The target was S-adenosylmethionine decarboxylase proenzyme from the TACK group.

Target sequence: MAKMKVLGRHIIAELHGCDPGLLTDLDRAIEILREAVRVSGATYLGEFHRVFEPWGGFTAIVALAESHISIHTWPEYRYAALDIFTCGETADPWRAYEYIVDAYKPERVNVTEVKRGLVKIEELLKAR

Starting binder sequence: MVEDYSRANADADFKKGTLTLYAFDDKTIIKATVRLEDLDEEILEKARKNGESLYEFFEEVLELVKQ

In silico complex, binder last:
């Protein structure tokens, strides 16, 4: 019986039609991301962020023991790109996703979940 | 099963009231389109709240539309 292990879950989301006021508010974004980390059960390690001219969009990246969460905003297009990658079994990226989407209240969401690191445990054991 | 695919996608348009779901790999794809108004709130919240994957949500939607 072939068994597959998934090493990580990667959520990639397009948030359309967000309020530009939210997409220019970096301080609030950091609060949202920190709470998303808590509800997912992930372990916070650090963060990086930067605001860009002339529209005030920003990038915020949170490093996790389990991988990362990042958001990039374009207020001029009312758009945010969200990226959540978690490894292991204790962190749930879907809970982080739901918290962030509820906070930004997009008019339209396109979300993809990708299984990362698909490995056949049985084949590895046979190969010794 | 939807969980056998390496990728899953959902496109939810709250202005149009549509939800389109895909599960796919390099060779094959399955797709479902439903109106958001046809999904009860419990199904949507259940799929999101309890750590369910997009794959499990898609399976629940497929069961709803099969009759």
């Amino acid at each position: 019986m072939a068994k597959m292990k998934v090493l990580g879950r990667h959520i990639i989301a397009e948030l359309h039609g967000c309020d530009p006021g939210l997409l220019t508010d970096l301080d609030r974004a950091i609060e949202i991301l920190r709470e998303a980390v808590r509800v997912s059960g992930a372990t916070y390690l650090g963060e990086f962020h930067r605001v860009f001219e002339p529209w005030g969009g920003f990038t915020a990246i949170v490093a996790l023991a389990e991988s990362h969460i990042s958001i990039h905003t374009w207020p001029e297009y009312r758009y945010a790109a969200l990226d959540i990658f978690t490894c292991g079994e204790t962190a749930d990226p879907w809970r982080a996703y739901e918290y962030i989407v509820d906070a930004y209240k997009p008019e339209r969401v396109n979300v993809t979940e990708v299984k990362r690191g698909l490995v056949k445990i049985e084949e590895l054991l046979k190969a010794r | 099963m939807v969980e056998d695919y390496s990728r899953a996608n959902a496109d939810a348009d709250f202005k149009k009231g549509t939800l389109t779901l895909y599960a796919f790999d390099d060779k094959t794809i399955i797709k479902a389109t439903v109106r958001l108004e046809d999904l009860d709130e419990e199904i949507l919240e259940k799929a999101r709240k309890n750590g369910e994957s997009l794959y499990e949500f898609f399976e629940e939607v497929l069961e709803l539309v099969k009759q």

All structures and binding outcomes here were predicted by computation, not measured.

## Step 1: First strand

The binder mutations A8R, D11T and A12M ranked lower than the starting design, which remained the incumbent. A8 and A12 had paired backbone to backbone with target E113 and V109, while D11 had formed a salt bridge with target R108. The variant could not be placed reliably, leaving the cause open.

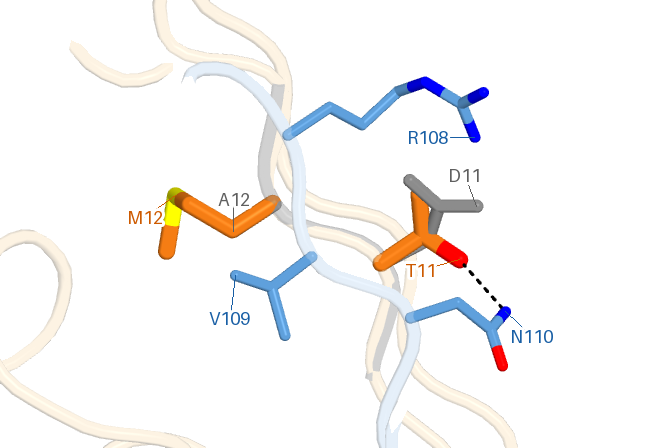
D11T and A12M are shown with old side chains in gray, new ones in orange, and target R108, V109 and N110 in blue. Throughout, dashed lines are the polar contacts of just the one model drawn; a bond that most other predictions lack is treated as absent in the text.

## Step 2: Terminus and interhelix loop

M1S, G51R and E52H gave a predicted gain, and all three were carried forward. E52 had only grazed target W94, whereas H52 hydrogen-bonded to target D92 and, through its backbone, target R9. Removing a negative charge near D92 may have helped, though no mutation was isolated. R51 brushed W94, position 1 still had no lasting contact, and binder R48 gained a salt bridge with target E98.

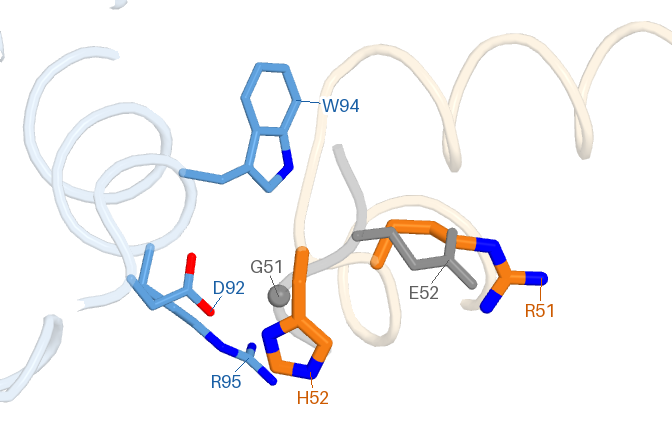
E52H and G51R are shown with target D92, W94 and R95.

## Step 3: Strand, helix and loop

A10K, N50T and H52I were predicted to destabilize the complex greatly. A10 had paired with the backbone of target V111, and N50 had lacked a steady partner. Isoleucine cannot reproduce histidine's side-chain hydrogen bond to target D92, but with no dependable pose that explanation stayed tentative.

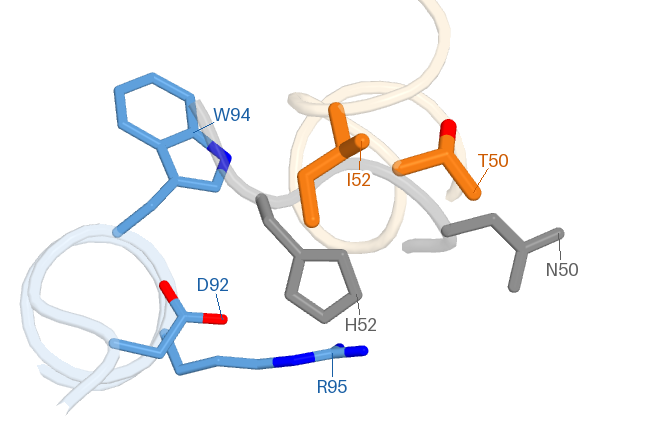
H52I and N50T are overlaid on the incumbent's pose with target D92, W94 and R95.

## Step 4: Two lysines and a leucine

Predicted affinity was far lower with K15N, K49E and L54V. Positions 15 and 49 let go of target E107 and R95, respectively. In the second helix, the shorter V54 still reached target W94 and E113 but no longer V111, and binder A10 lost its backbone pairing with V111. Leucine's extra reach may have supported the neighboring strand.

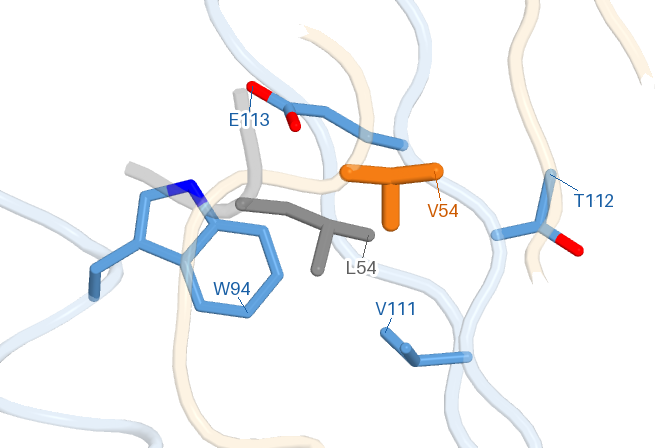
L54V is shown with target W94, V111, T112 and E113.

## Step 5: Small side chains

S6T, A12V and S53N reduced predicted binding. T6 and V12 kept their backbone bonds to target K115 and V109, and position 53 remained at the fringe of the interface. These local contacts did not explain the loss, although binder R48 did lose its packing and salt bridge with target E98.

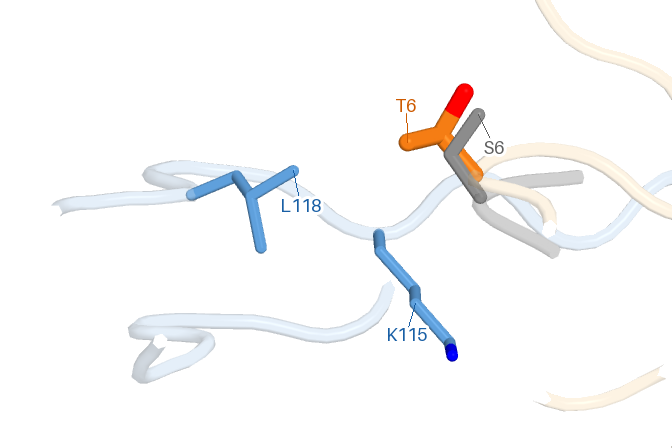
S6T is shown with target K115 and L118.

## Step 6: Branched side chains

A8V, A12V and H52I brought a large predicted loss. Both valines preserved the strand pairing, but I52 made none of histidine's contacts with target R9 and D92. Binder R48 again disengaged from target E98, and binder R51 came near the similarly charged target R95, suggesting trouble around the loop.

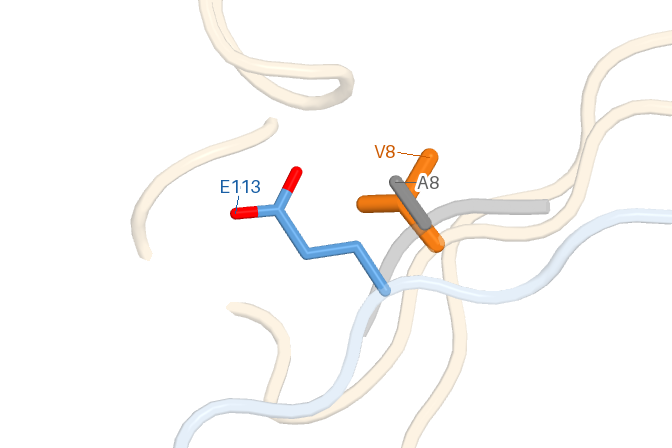
A8V is shown with target E113.

## Step 7: Positions 10, 52 and 55

The variant with A10Q, H52Y and Y55M ranked far lower. It enlarged a small strand residue, replaced the histidine bonded to target D92, and removed the ring lying against target E113 and K115. No trustworthy pose emerged to separate these effects.

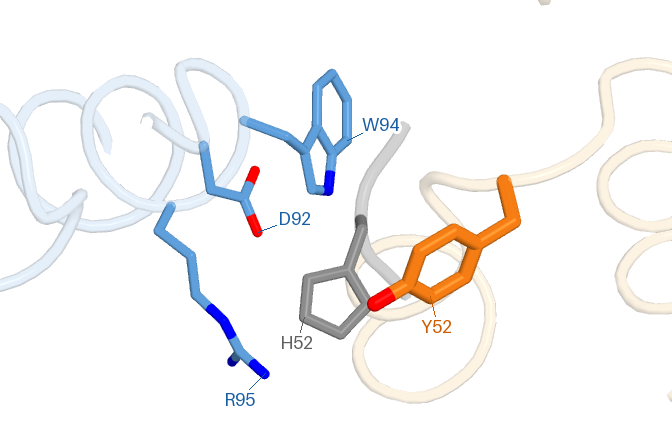
H52Y is overlaid on the incumbent's pose with target D92, W94 and R95.

## Step 8: Polar and charged side chains

N9T, R48D and H52K were predicted to destabilize the complex. Binder N9 had hydrogen-bonded to target N110, T112 and the V111 backbone, but the shorter threonine reached only T112. D48 put a negative charge beside target E98, where arginine had bridged to both E98 and D102. K52 kept the backbone bond to target R9 but missed D92, so positive charge alone did not appear to replace histidine.

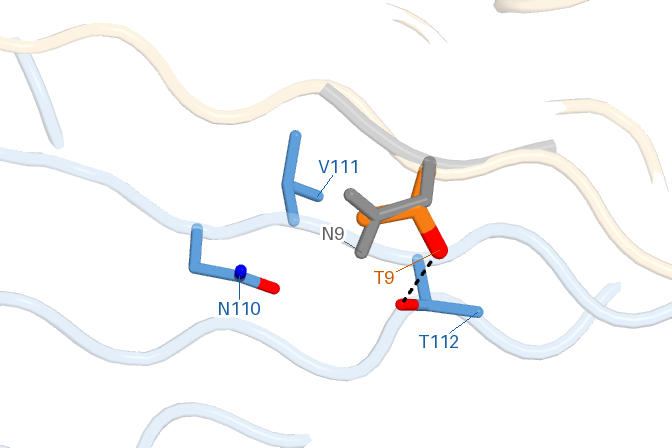
N9T is shown with target N110, V111 and T112.

## Step 9: Aromatics and a valine

With S6W, D11V and R48Y, predicted affinity was lower. W6 added contact with target L118, V11 rested against target N110, and Y48 lay on target W94 and E98. However, the salt bridges from positions 11 and 48 were gone, and the new packing apparently did not compensate.

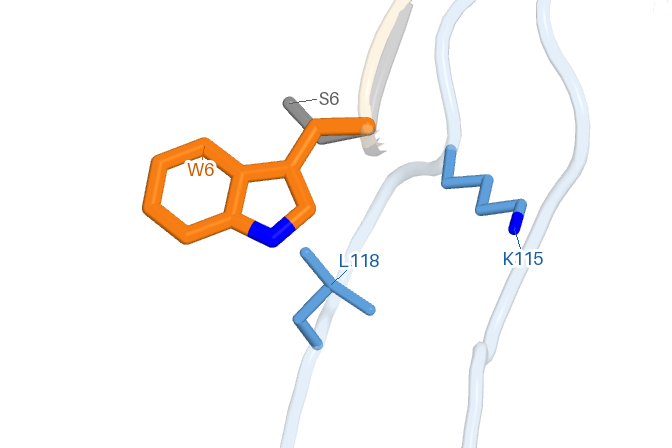
S6W is shown with target K115 and L118.

## Step 10: Strand and both helices

D13L, R48Q and L54I sharply reduced predicted binding. D13 had leaned on target R108, and L54 on target W94, V111 and E113. Glutamine lacks the charge behind R48's salt bridges, and isoleucine branches closer to the backbone than leucine. Either could have mattered, but the variant's placement was too uncertain to tell.

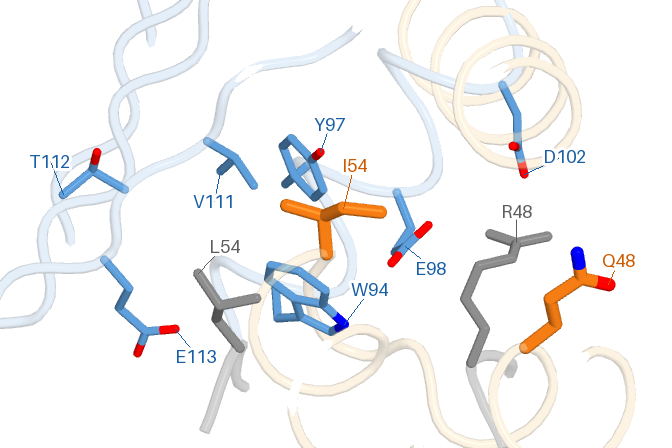
L54I and R48Q are overlaid on the incumbent's pose with target residues including W94, E98, D102 and V111.

## Step 11: Strand charges

A large predicted loss followed R7L, D11S and D13E. R7 had contacted target V114, while both aspartates had engaged target R108. Serine cannot supply D11's salt bridge, a plausible contributor, although the new contacts could not be modelled with confidence.

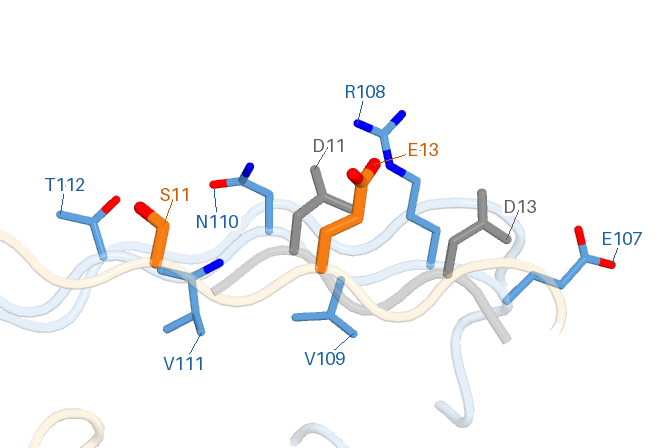
D11S and D13E are overlaid on the incumbent's pose with target E107 through T112.

## Step 12: Strand and following loop

R7Y, A8T and F14N ranked far below the incumbent. F14 had met target E107 through both packing and a backbone bond, while R7 and A8 had engaged target V114 and E113. The mutations may have disturbed both ends of the pairing, but no reliable pose was available to check.

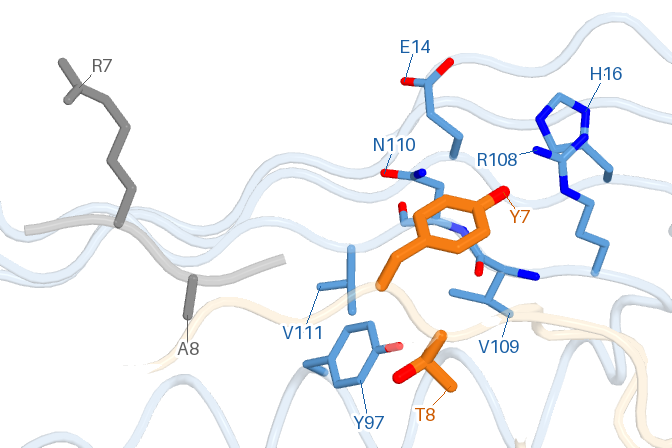
A8T and R7Y are overlaid on the incumbent's pose with target residues including Y97 and R108 through V111.

## Step 13: Mid-strand and loop

Predicted binding was reduced by N9V, A10V and S53R. V10 kept its backbone bond to target V111, but nonpolar V9 exchanged asparagine's hydrogen bonds for simple contact with target T112. R53 gained a salt bridge with target D92 and lay against W94, yet also approached the target's positive R95. The lost bonds and this repulsion may have outweighed the additions.

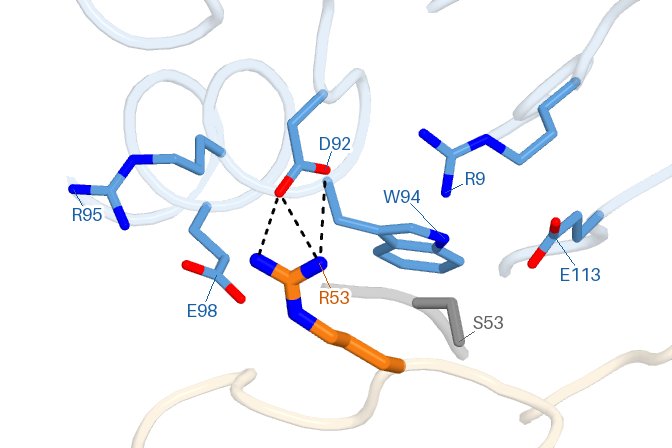
S53R is shown with target residues including D92, W94 and R95.

## Step 14: Positions 9, 15 and 48

N9V, K15E and R48K were predicted to destabilize the complex severely. V9 again gave up asparagine's hydrogen bonds, and E15 set an acid against target E107. Although still positive, K48 only skimmed target R95 and E98 and formed no salt bridge, suggesting that arginine's longer reach and broad guanidinium group mattered.

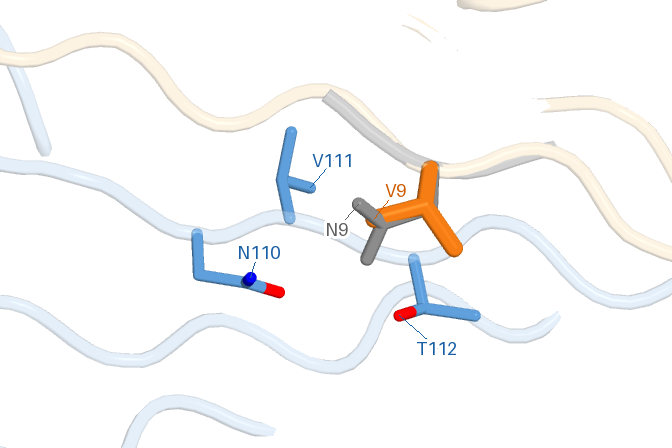
N9V is shown with target N110, V111 and T112.

## Step 15: Positions 3, 8 and 13

E3D, A8S and D13S left predicted affinity much lower. E3 and A8 had used their backbones to bond to target K115 and E113, and D13 had rested on target R108. The variant found no convincing pose, and the old contacts did not explain why such modest substitutions cost so much.

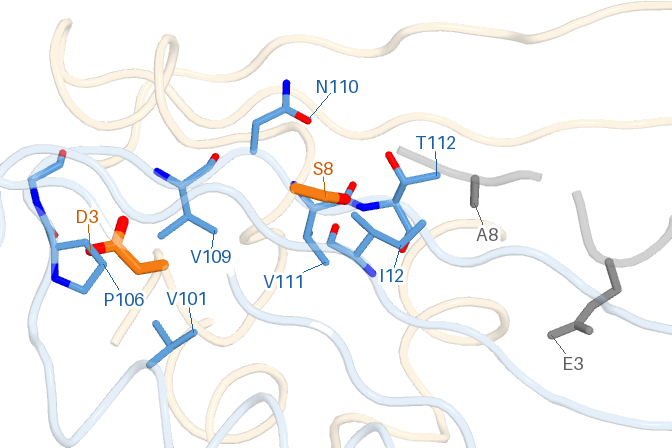
A8S and E3D are overlaid on the incumbent's pose with target residues including E107 and V109 through T112.

## Step 16: Strand and second helix

R7T, A12V and Y55F produced a large predicted gain and became part of the incumbent. T7 only brushed target T112 through V114, V12 retained the backbone bond to target V109, and F55 covered target E113 and K115 as tyrosine had. Elsewhere, binder R51 settled against target W94 and made a backbone hydrogen bond to target R95.

Threonine and valine favor strand conformations and may have steadied the pairing, but the local contacts did not account for the gain. A12V had also appeared in two lower-ranked variants, and no single mutation could be credited.

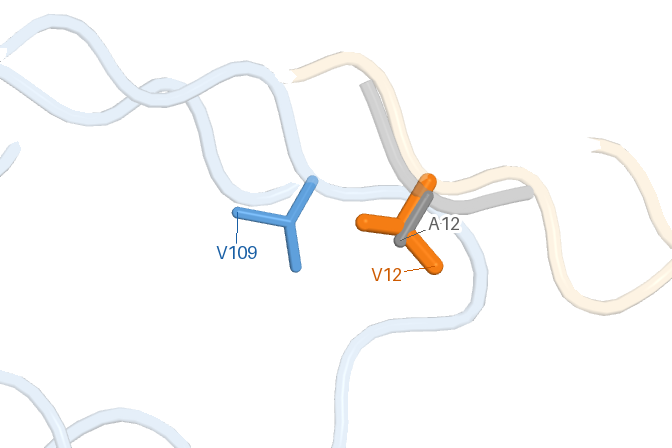
A12V is shown with target V109.

## What the predictions favored

The best design came from step 16. It carried M1S, R7T, A12V, G51R, E52H and Y55F, had a confidently predicted interface, and ranked far higher than the start.

Final binder sequence: SVEDYSTANADVDFKKGTLTLYAFDDKTIIKATVRLEDLDEEILEKARKNRHSLFEFFEEVLELVKQ

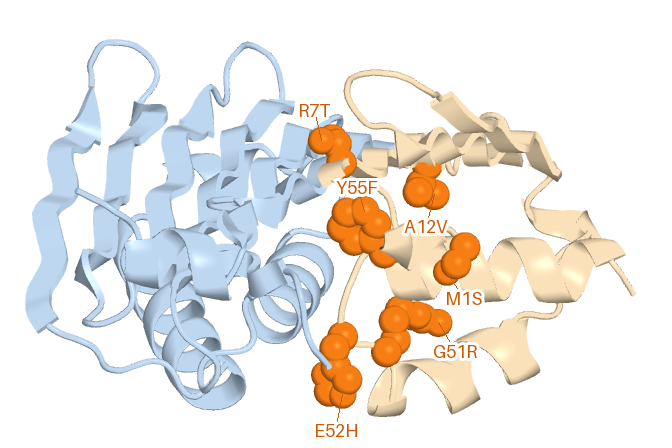
The final complex is shown with the target in pale blue, the binder in pale orange, and side chains that differ from the start as orange spheres.

The predictions favored a binder strand paired along target E107 to K115 through the backbones of binder positions 6, 8, 10, 12 and 14. Polar side chains reinforced it, with binder N9 bonding to target N110, V111 and T112, and binder D11 bridging to target R108. Threonine at 7 and valine at 12 were compatible with this arrangement.

Beside the strand, the preferred binder had arginine at 48 for target E98 and D102, arginine at 51 for target W94, R95 and E98, and histidine at 52 for target D92. Leucine at 54 spanned target W94 and V111 through E113, while the aromatic ring at 55 needed no hydroxyl to lie on target E113 and K115.

The predictions disfavored variants that put acids next to target E98 or E107, or traded the polar contacts of binder N9, D11, R48 and H52 for hydrophobic side chains. Every variant that altered binder A8, A10, D13 or L54 also ranked lower. Because mutations always came in groups, these preferences for individual positions remained inferences.